The starting design is a 64-residue minibinder whose two helices and connecting loop lie against the strands of UPF0145 protein FA014_13225. Every structure and outcome described here is a computed prediction, and no binding has been measured.

Target: MIVVTSNEIPGYRIQAVLGEVMGLTVRSTNIGANFTAGFRSIGGGEIPEYTKIMYESRHEVMRRMTEEAAQRGANAIVAMRFDTDSIGQFSEVCAYGTAVIAEPIPGGEPGATGQSAQIAAQQPGR

Starting design: MEFFFFADGETSEARERFIERMSERNLAELVEQFDDMTPSEREEAHKQIYELVKRRFERRFRAQ

Co-folded model of the target and the binder:
């Protein structure tokens, strides 16, 4: 599935807009076995396991967002954004965008790119 | 069950139901991470998770 942060996909025509899709997770940044204390920064340093949690969350929200898009019949997502929020020890990570049906523009047509022309030549019909 | 489609002026009932379902899903995942959460801790975590999810949806609907 094509995922871009722009409103358009160079070399593609958007044929249908299928609506907004989202993947969202909330995770604790507490890496200990016990929930009670939450996590505290000591000396203002970064906590390495927090980086792993954020990395895994990024992959998961992408997966959830693209799964929703695919279930609607989309082949692309445009205007994709990541965003985060937090309250206390909880971190919310979100990916969202507009699910669309996009088709490669054939070579020799306005807006075609070298890549889109090659893909259109390999795929039947628009 | 996780699909949400919101047109302009979409109902607050549909939004609230989705916020609740997303909050409950994320709470369940949290409970799996920590084997020792008390019912009181789960309730407090649920409130904070709900607020995060709600803020996410309020930002998006206000932007439309």
């Amino acid at each position: 599935m094509i995922v871009v942060t722009s409103n358009e996909i160079p070399g593609y025509r958007i044929q249908a807009v299928l609506g907004e899709v989202m993947g969202l997770t909330v995770r604790s940044t507490n890496i200990g076995a016990n929930f009670t204390a939450g996590f505290r920064s000591i000396g203002g340093g970064e906590i390495p396991e927090y980086t792993k949690i954020m990395y895994e969350s990024r992959h998961e929200v992408m997966r959830r967002m693209t799964e929703e898009a695919a279930q609607r019949g989309a082949n692309a997502i445009v205007a994709m954004r990541f965003d985060t929020d937090s309250i206390g020890q909880f971190s919310e990570v979100c990916a969202y965008g507009t699910a669309v049906i996009a088709e490669p523009i054939p070579g020799g047509e306005p807006g075609a790119t070298g890549q889109s022309a090659q893909i259109a030549a390999q795929q039947p019909g628009r | 069950m996780e699909f949400f489609f919101f047109a302009d002026g979409e109902t607050s009932e549909a939004r609230e139901r989705f916020i609740e379902r997303m909050s409950e899903r994320n709470l369940a995942e949290l409970v799996e991470q920590f084997d020792d959460m008390t019912p009181s801790e789960r309730e407090e975590a649920h409130k904070q998770i709900y607020e995060l999810v709600k803020r996410r949806f309020e930002r998006r609907f206000r932007a439309q």

The binder's first helix runs beside the target strand from Leu24 to Arg27, and its loop meets target Asn34 and Phe35. The second helix covers target Ile87 and Phe90, then presents arginines to the target's acidic Glu20, Asp83, Asp85 and Glu92. Each variant is made from the best design so far, the incumbent, and compared with it. All mutations are in the binder.

## Variant 1: F18Y

Phe18, in the first helix, has no steady contact with the target. With tyrosine there, the variant ranks better and becomes the incumbent. Tyr18 brushes target Met22 and Glu68, and its hydroxyl may suit this partly polar spot, though such light contacts explain little.

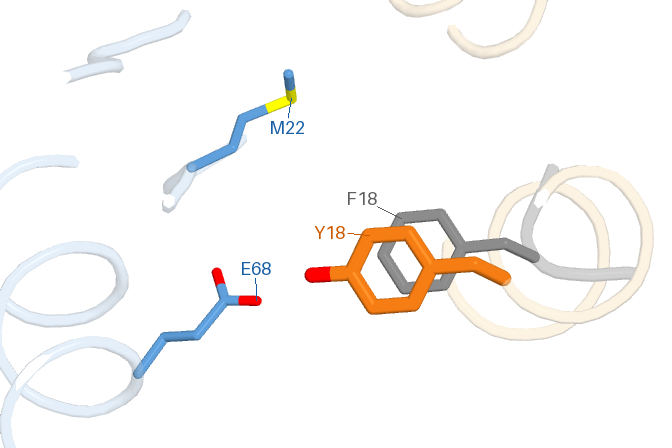
F18Y, with the old side chain in gray, the new in orange, and target Met22 and Glu68 in blue. Here and below, any dashes link polar atoms that lie close in one sampled model; the description keeps to bonds found in a majority of the models.

## Variant 2: N26A, E29D, L30V

In the first helix, Asn26 hydrogen-bonds to the backbone of target Val26, Glu29 pairs with target Arg27 and Arg64, and Leu30 touches target Phe90. The variant ranks better, and all three mutations are kept. Ala26 rests on target Val26, while Val30 meets target Val26, Arg27 and Phe90. Asp29 retains the Arg64 salt bridge and hydrogen-bonds to target Thr25 and, through a backbone group, Arg27. Binder Gln33 also engages this strand. Shorter side chains may let the helix settle closer, but no single mutation can be credited.

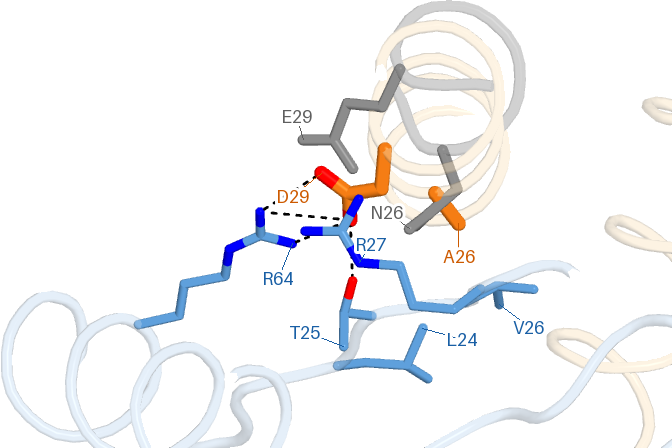
E29D and N26A beside target Thr25, Val26, Arg27 and Arg64.

## Variant 3: R56M

Arg56, in the second helix, forms salt bridges with target Asp83 and Glu92 and lies against target Met22, Leu24 and Cys94. Methionine ranks about the same, so the incumbent stays. Met56 touches target Asp83, Thr84, Glu92 and Cys94, suggesting that close packing can make up for the lost charge pairs.

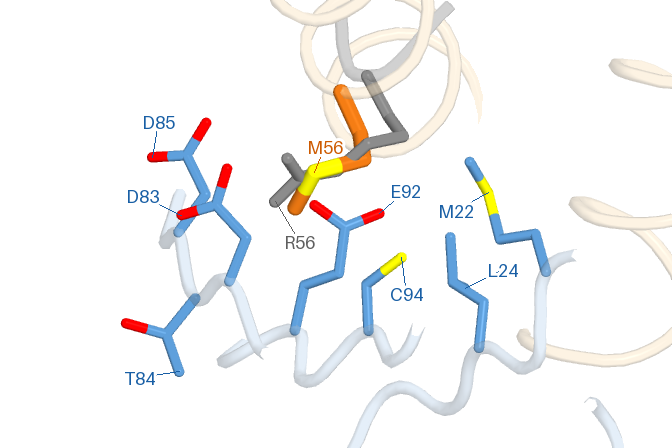
R56M among target Asp83, Thr84, Glu92 and Cys94.

## Variant 4: R56M, F57N, R59H

The same methionine is joined by mutations at Phe57, which touches target Met22, and Arg59, which pairs with target Asp85. This combination ranks worse. Met56 sits as before, Asn57 makes no steady contact, and His59 only grazes target Asp83. Since R56M alone is neutral, the cost probably comes from the added mutations, perhaps compounded by losing both arginines over an acidic surface.

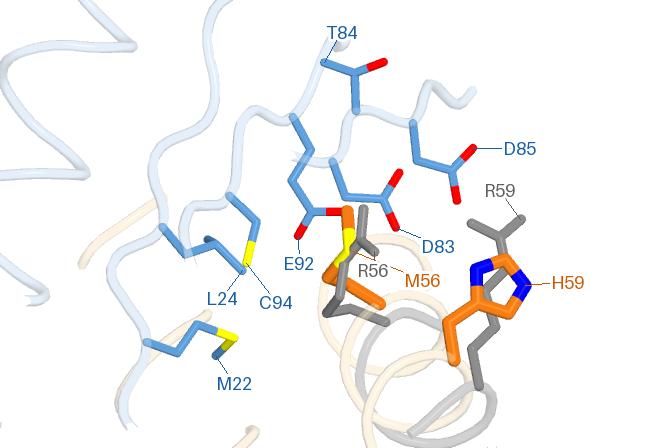
R56M and R59H near target Asp83, Asp85 and Glu92.

## Variant 5: D29E, Q33E, F34A

Binder Asp29 and Gln33 hydrogen-bond along the target strand from Thr25 to Ser28, while the loop's Phe34 nestles among target Ser28, Asn30, Ala33, Asn34 and Phe35. The result ranks worse. Glu29 and Glu33 pair with target Arg64 and Arg27 respectively, but the strand hydrogen bonds vanish and Ala34 loses contact. The salt bridges apparently cannot offset these combined losses.

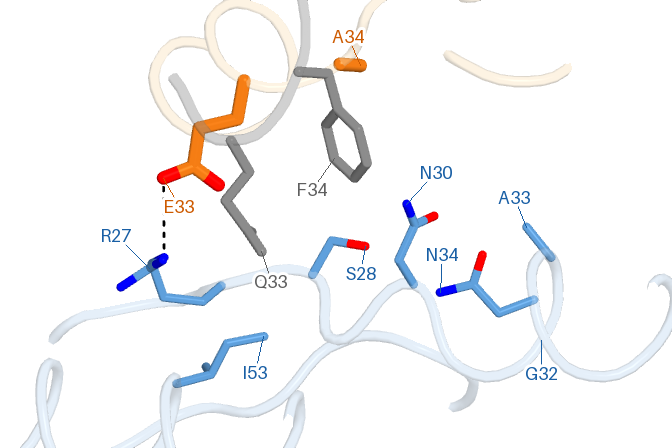
F34A and Q33E beside target Arg27, Ser28, Asn30 and Asn34.

## Variant 6: F6V, V30K, A45Y

Binder Phe6 touches target Glu20, and binder Val30 and Ala45 both meet target Phe90. The variant ranks far worse. It cannot be placed reliably on the target, so its contacts are unknown. A charge and a bulky ring may both be hard to accommodate around Phe90.

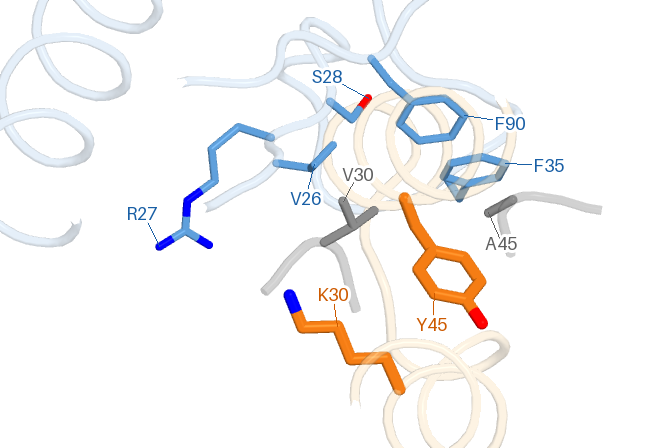
V30K and A45Y, laid onto the earlier design's pose, near target Val26, Phe35 and Phe90.

## Variant 7: A45L

Here only Ala45, the second helix's small contact with target Phe90, is enlarged. Leucine ranks worse. It still touches Phe90, but binder Gln48, Ile49 and Leu52 no longer do. A larger side chain here seems to hold its neighbors away from the ring.

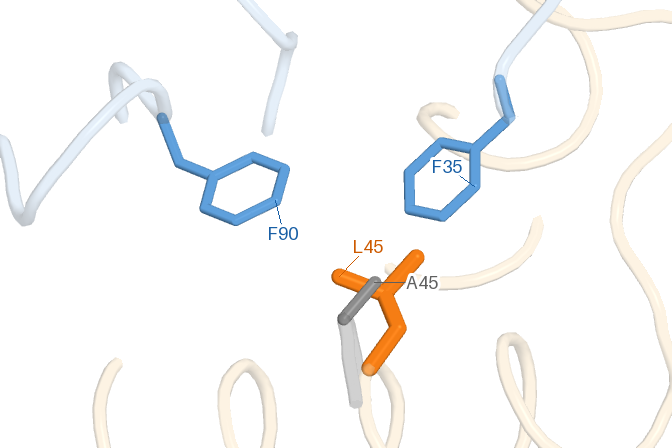
A45L beside target Phe35 and Phe90.

## Variant 8: M22Q

The binder's Met22, in the first helix, lightly touches the target's Met22 and Leu24. Glutamine ranks better and is carried forward. It only skims target Leu24, so the contacts do not explain the gain.

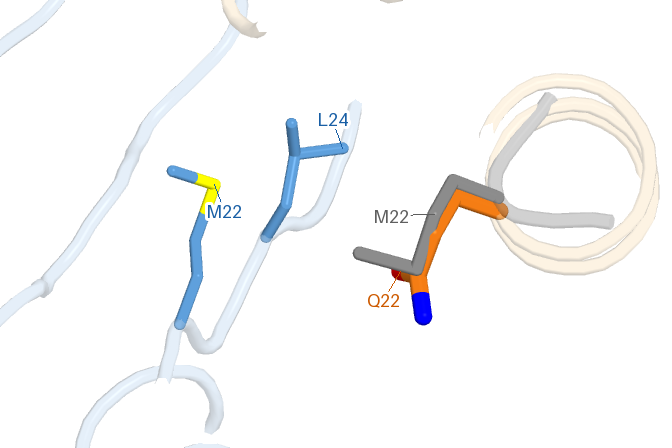
M22Q near target Met22 and Leu24.

## Variant 9: F3P, F5L, F57V

Phe3 and Phe5, in the binder's N-terminal loop, have no steady contacts, while Phe57 lies against target Met22. Replacing all three gives a variant that ranks better and takes over as incumbent. Pro3 stays clear, Leu5 grazes target Gly19 and Glu20, and Val57 keeps a light touch on Met22. Binder Tyr18 now settles against that methionine, and binder Arg59 pairs with target Asp83. Shedding bulk may allow this adjustment, though the individual effects are unresolved.

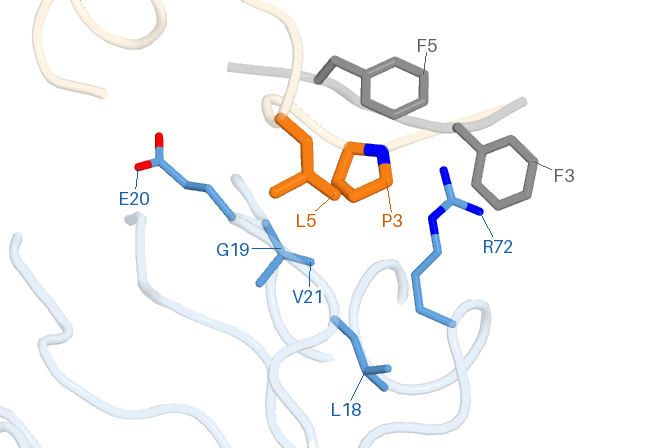
F3P and F5L near target Gly19 and Glu20, with the old binder laid onto the new pose.

## Variant 10: E2P, L5M, E41S

Binder Glu2 has no steady partner, Leu5 skims target Gly19 and Glu20, and Glu41 in the second helix rests on target Phe35. The variant ranks worse. Pro2 and Ser41 make no lasting contact, and Met5 adds only a faint one with target Arg72. Losing the Phe35 contact is one plausible cause.

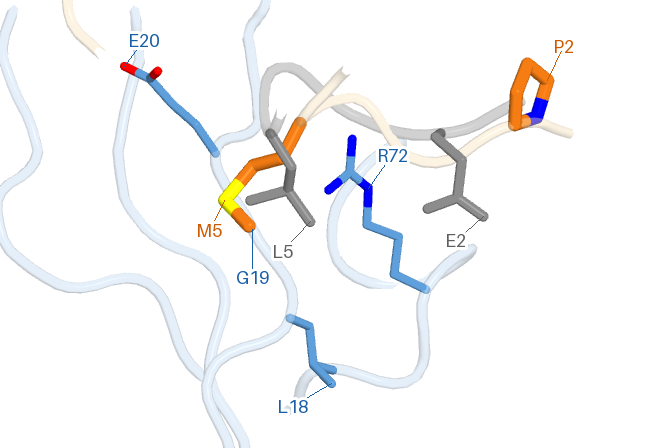
L5M and E2P near target Gly19, Glu20 and Arg72.

## Variant 11: P3K, F34Q, E41W

Binder Pro3 lacks steady contacts, Phe34 lies along the target loop around Asn30, and Glu41 meets target Phe35. Together the mutations rank far worse. Lys3 stays free, Gln34 barely reaches target Ser28 and Asn30, and Trp41 contacts target Phe90 instead. Binder Asp29 loses its strand hydrogen bonds, suggesting that a disturbance near the loop spreads to the first helix.

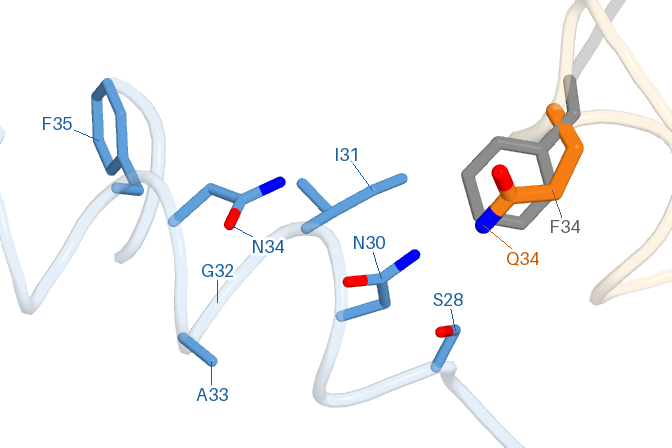
F34Q beside target Ser28, Asn30 and Phe35.

## Variant 12: F34N, E44A, Q48I

Binder Phe34, against the target loop, changes along with two second-helix residues: Glu44, which has no steady contact, and Gln48, which touches target Ile87 and Phe90. This variant ranks worse. Ile48 keeps both partners and Ala44 brushes target Phe35, but Asn34 disengages, and binder Asp35 loses its backbone hydrogen bond to target Ala33. The missing aromatic ring is the likeliest cause.

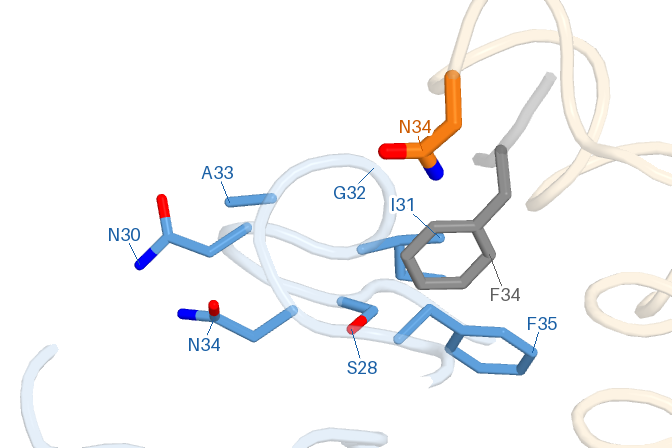
F34N beside target Asn30, Ala33, Asn34 and Phe35.

## Variant 13: M1L, D35W, R56K

Binder Met1 has no steady contact, Asp35 bonds backbone to backbone with target Ala33, and Arg56 bridges target Asp83 and Glu92. Against the incumbent, the variant ranks far worse. Leu1 stays free, Trp35 keeps the backbone bond and leans on Ala33, and Lys56 keeps both salt bridges but leaves target Met22. Binder Leu52 loses target Val26 and Phe90. Looser packing may be responsible, although the contacts scarcely account for so large a drop.

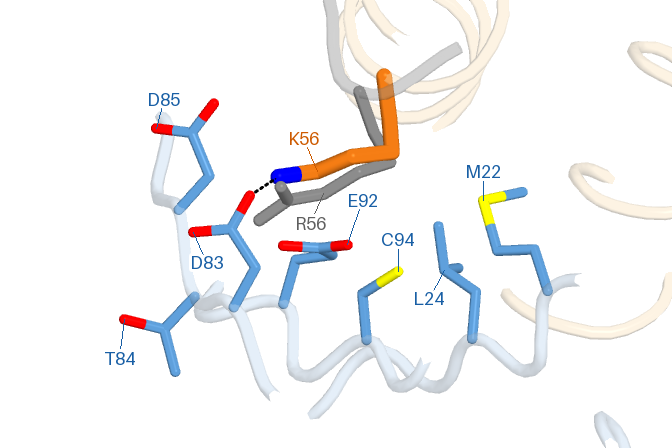
R56K among target Met22, Leu24, Asp83 and Glu92.

## Variant 14: Q48I

Binder Gln48, lying on target Ile87 and Phe90, now changes alone. The ranking is essentially unchanged, and glutamine stays. Isoleucine holds the same partners, so either side chain seems adequate. This points to F34N or E44A as the source of the loss in variant 12.

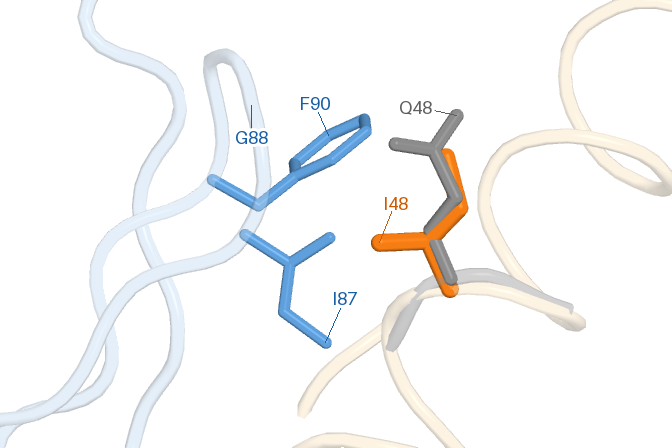
Q48I beside target Ile87 and Phe90.

## Variant 15: Y18N, F34T, R55M

Binder Tyr18 touches target Met22 and hydrogen-bonds to target Glu68, and Phe34 holds the target loop. Binder Arg55 pairs with target Asp85, bonds to the backbone of target Ser86 and touches target Ile87. The triple mutant ranks far worse. Asn18 and Met55 retain only glancing contacts, and Thr34 has no steady one. Three separate patches lose contacts at once, and each may contribute.

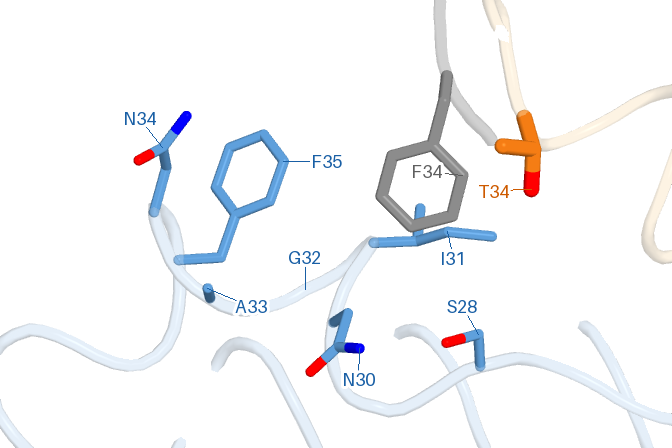
F34T beside target Ser28, Asn30, Ala33 and Phe35.

## Variant 16: D35E, D36K, L52D

The binder loop's Asp35 and Asp36 hydrogen-bond to the backbone of target Ala33 and Phe35. Leu52, in the second helix, sits among target Val26, Asp85, Ser86, Ile87, Phe90 and Glu92. The variant ranks far worse. The binder shifts, Glu35 and Lys36 lose contact, and Asp52 lies close to target Asp85 and Glu92. Charge repulsion and lost hydrophobic packing probably add to the release of the loop.

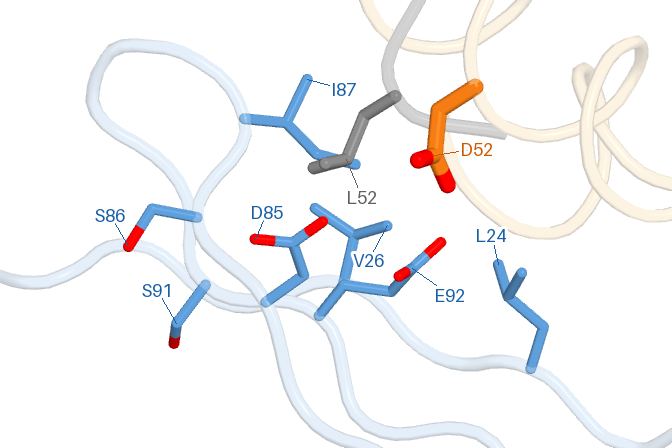
L52D among target Val26, Asp85, Ile87 and Glu92.

## Variant 17: D35M, D36L, R60D

The same backbone-binding aspartates change together with binder Arg60, which pairs with target Glu20 and rests on target Tyr96. These mutations also rank far worse. The binder moves, Met35 and Leu36 find no steady partners, and Asp60 keeps Tyr96 but approaches target Asp83. The detached loop and the reversed charge are both plausible causes.

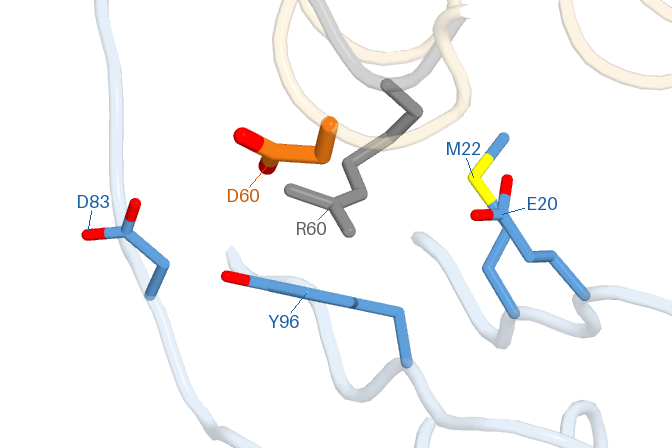
R60D near target Glu20, Asp83 and Tyr96.

## The final design

Variant 9 is the overall best. It carries F3P, F5L, F18Y, M22Q, N26A, E29D, L30V and F57V, ranks far better than the start, and has a confidently predicted interface.

Final design: MEPFLFADGETSEARERYIERQSERALADVVEQFDDMTPSEREEAHKQIYELVKRRVERRFRAQ

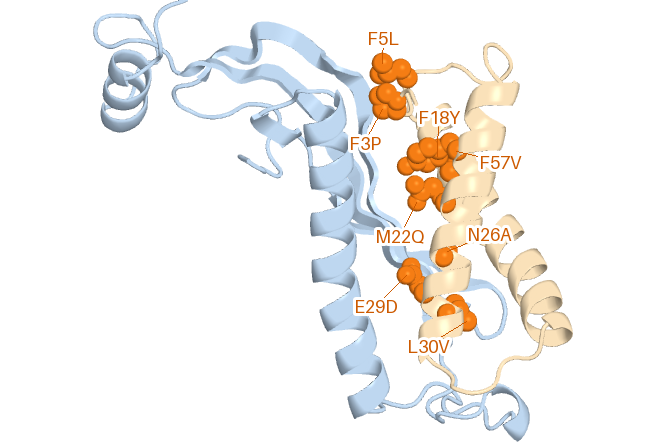
The final complex, with the target in pale blue, the binder in pale orange, and side chains that differ from the start as orange spheres.

## What this target wants

Along the target strand from Thr25 to Ser28, the predictions favor compact side chains at binder positions 26 and 30, with Asp29 and Gln33 supplying hydrogen bonds. Earlier in that helix, they prefer tyrosine at 18 and glutamine at 22. In the binder's loop they favor aromatic Phe34, followed by Asp35 and Asp36 bonded to the target backbone. Every variant replacing one of these three ranks worse, though always with other mutations present.

Over target Ile87 and Phe90, the favored binder has a small residue at 45 and hydrophobic Leu52, while position 48 accepts glutamine or isoleucine. Arginines at 55, 59 and 60 complement the target's acidic surface, and position 56 tolerates methionine. The predictions argue against bulk crowding target Phe90 and, on the evidence of combined mutations, against acidic side chains at binder positions 52 and 60.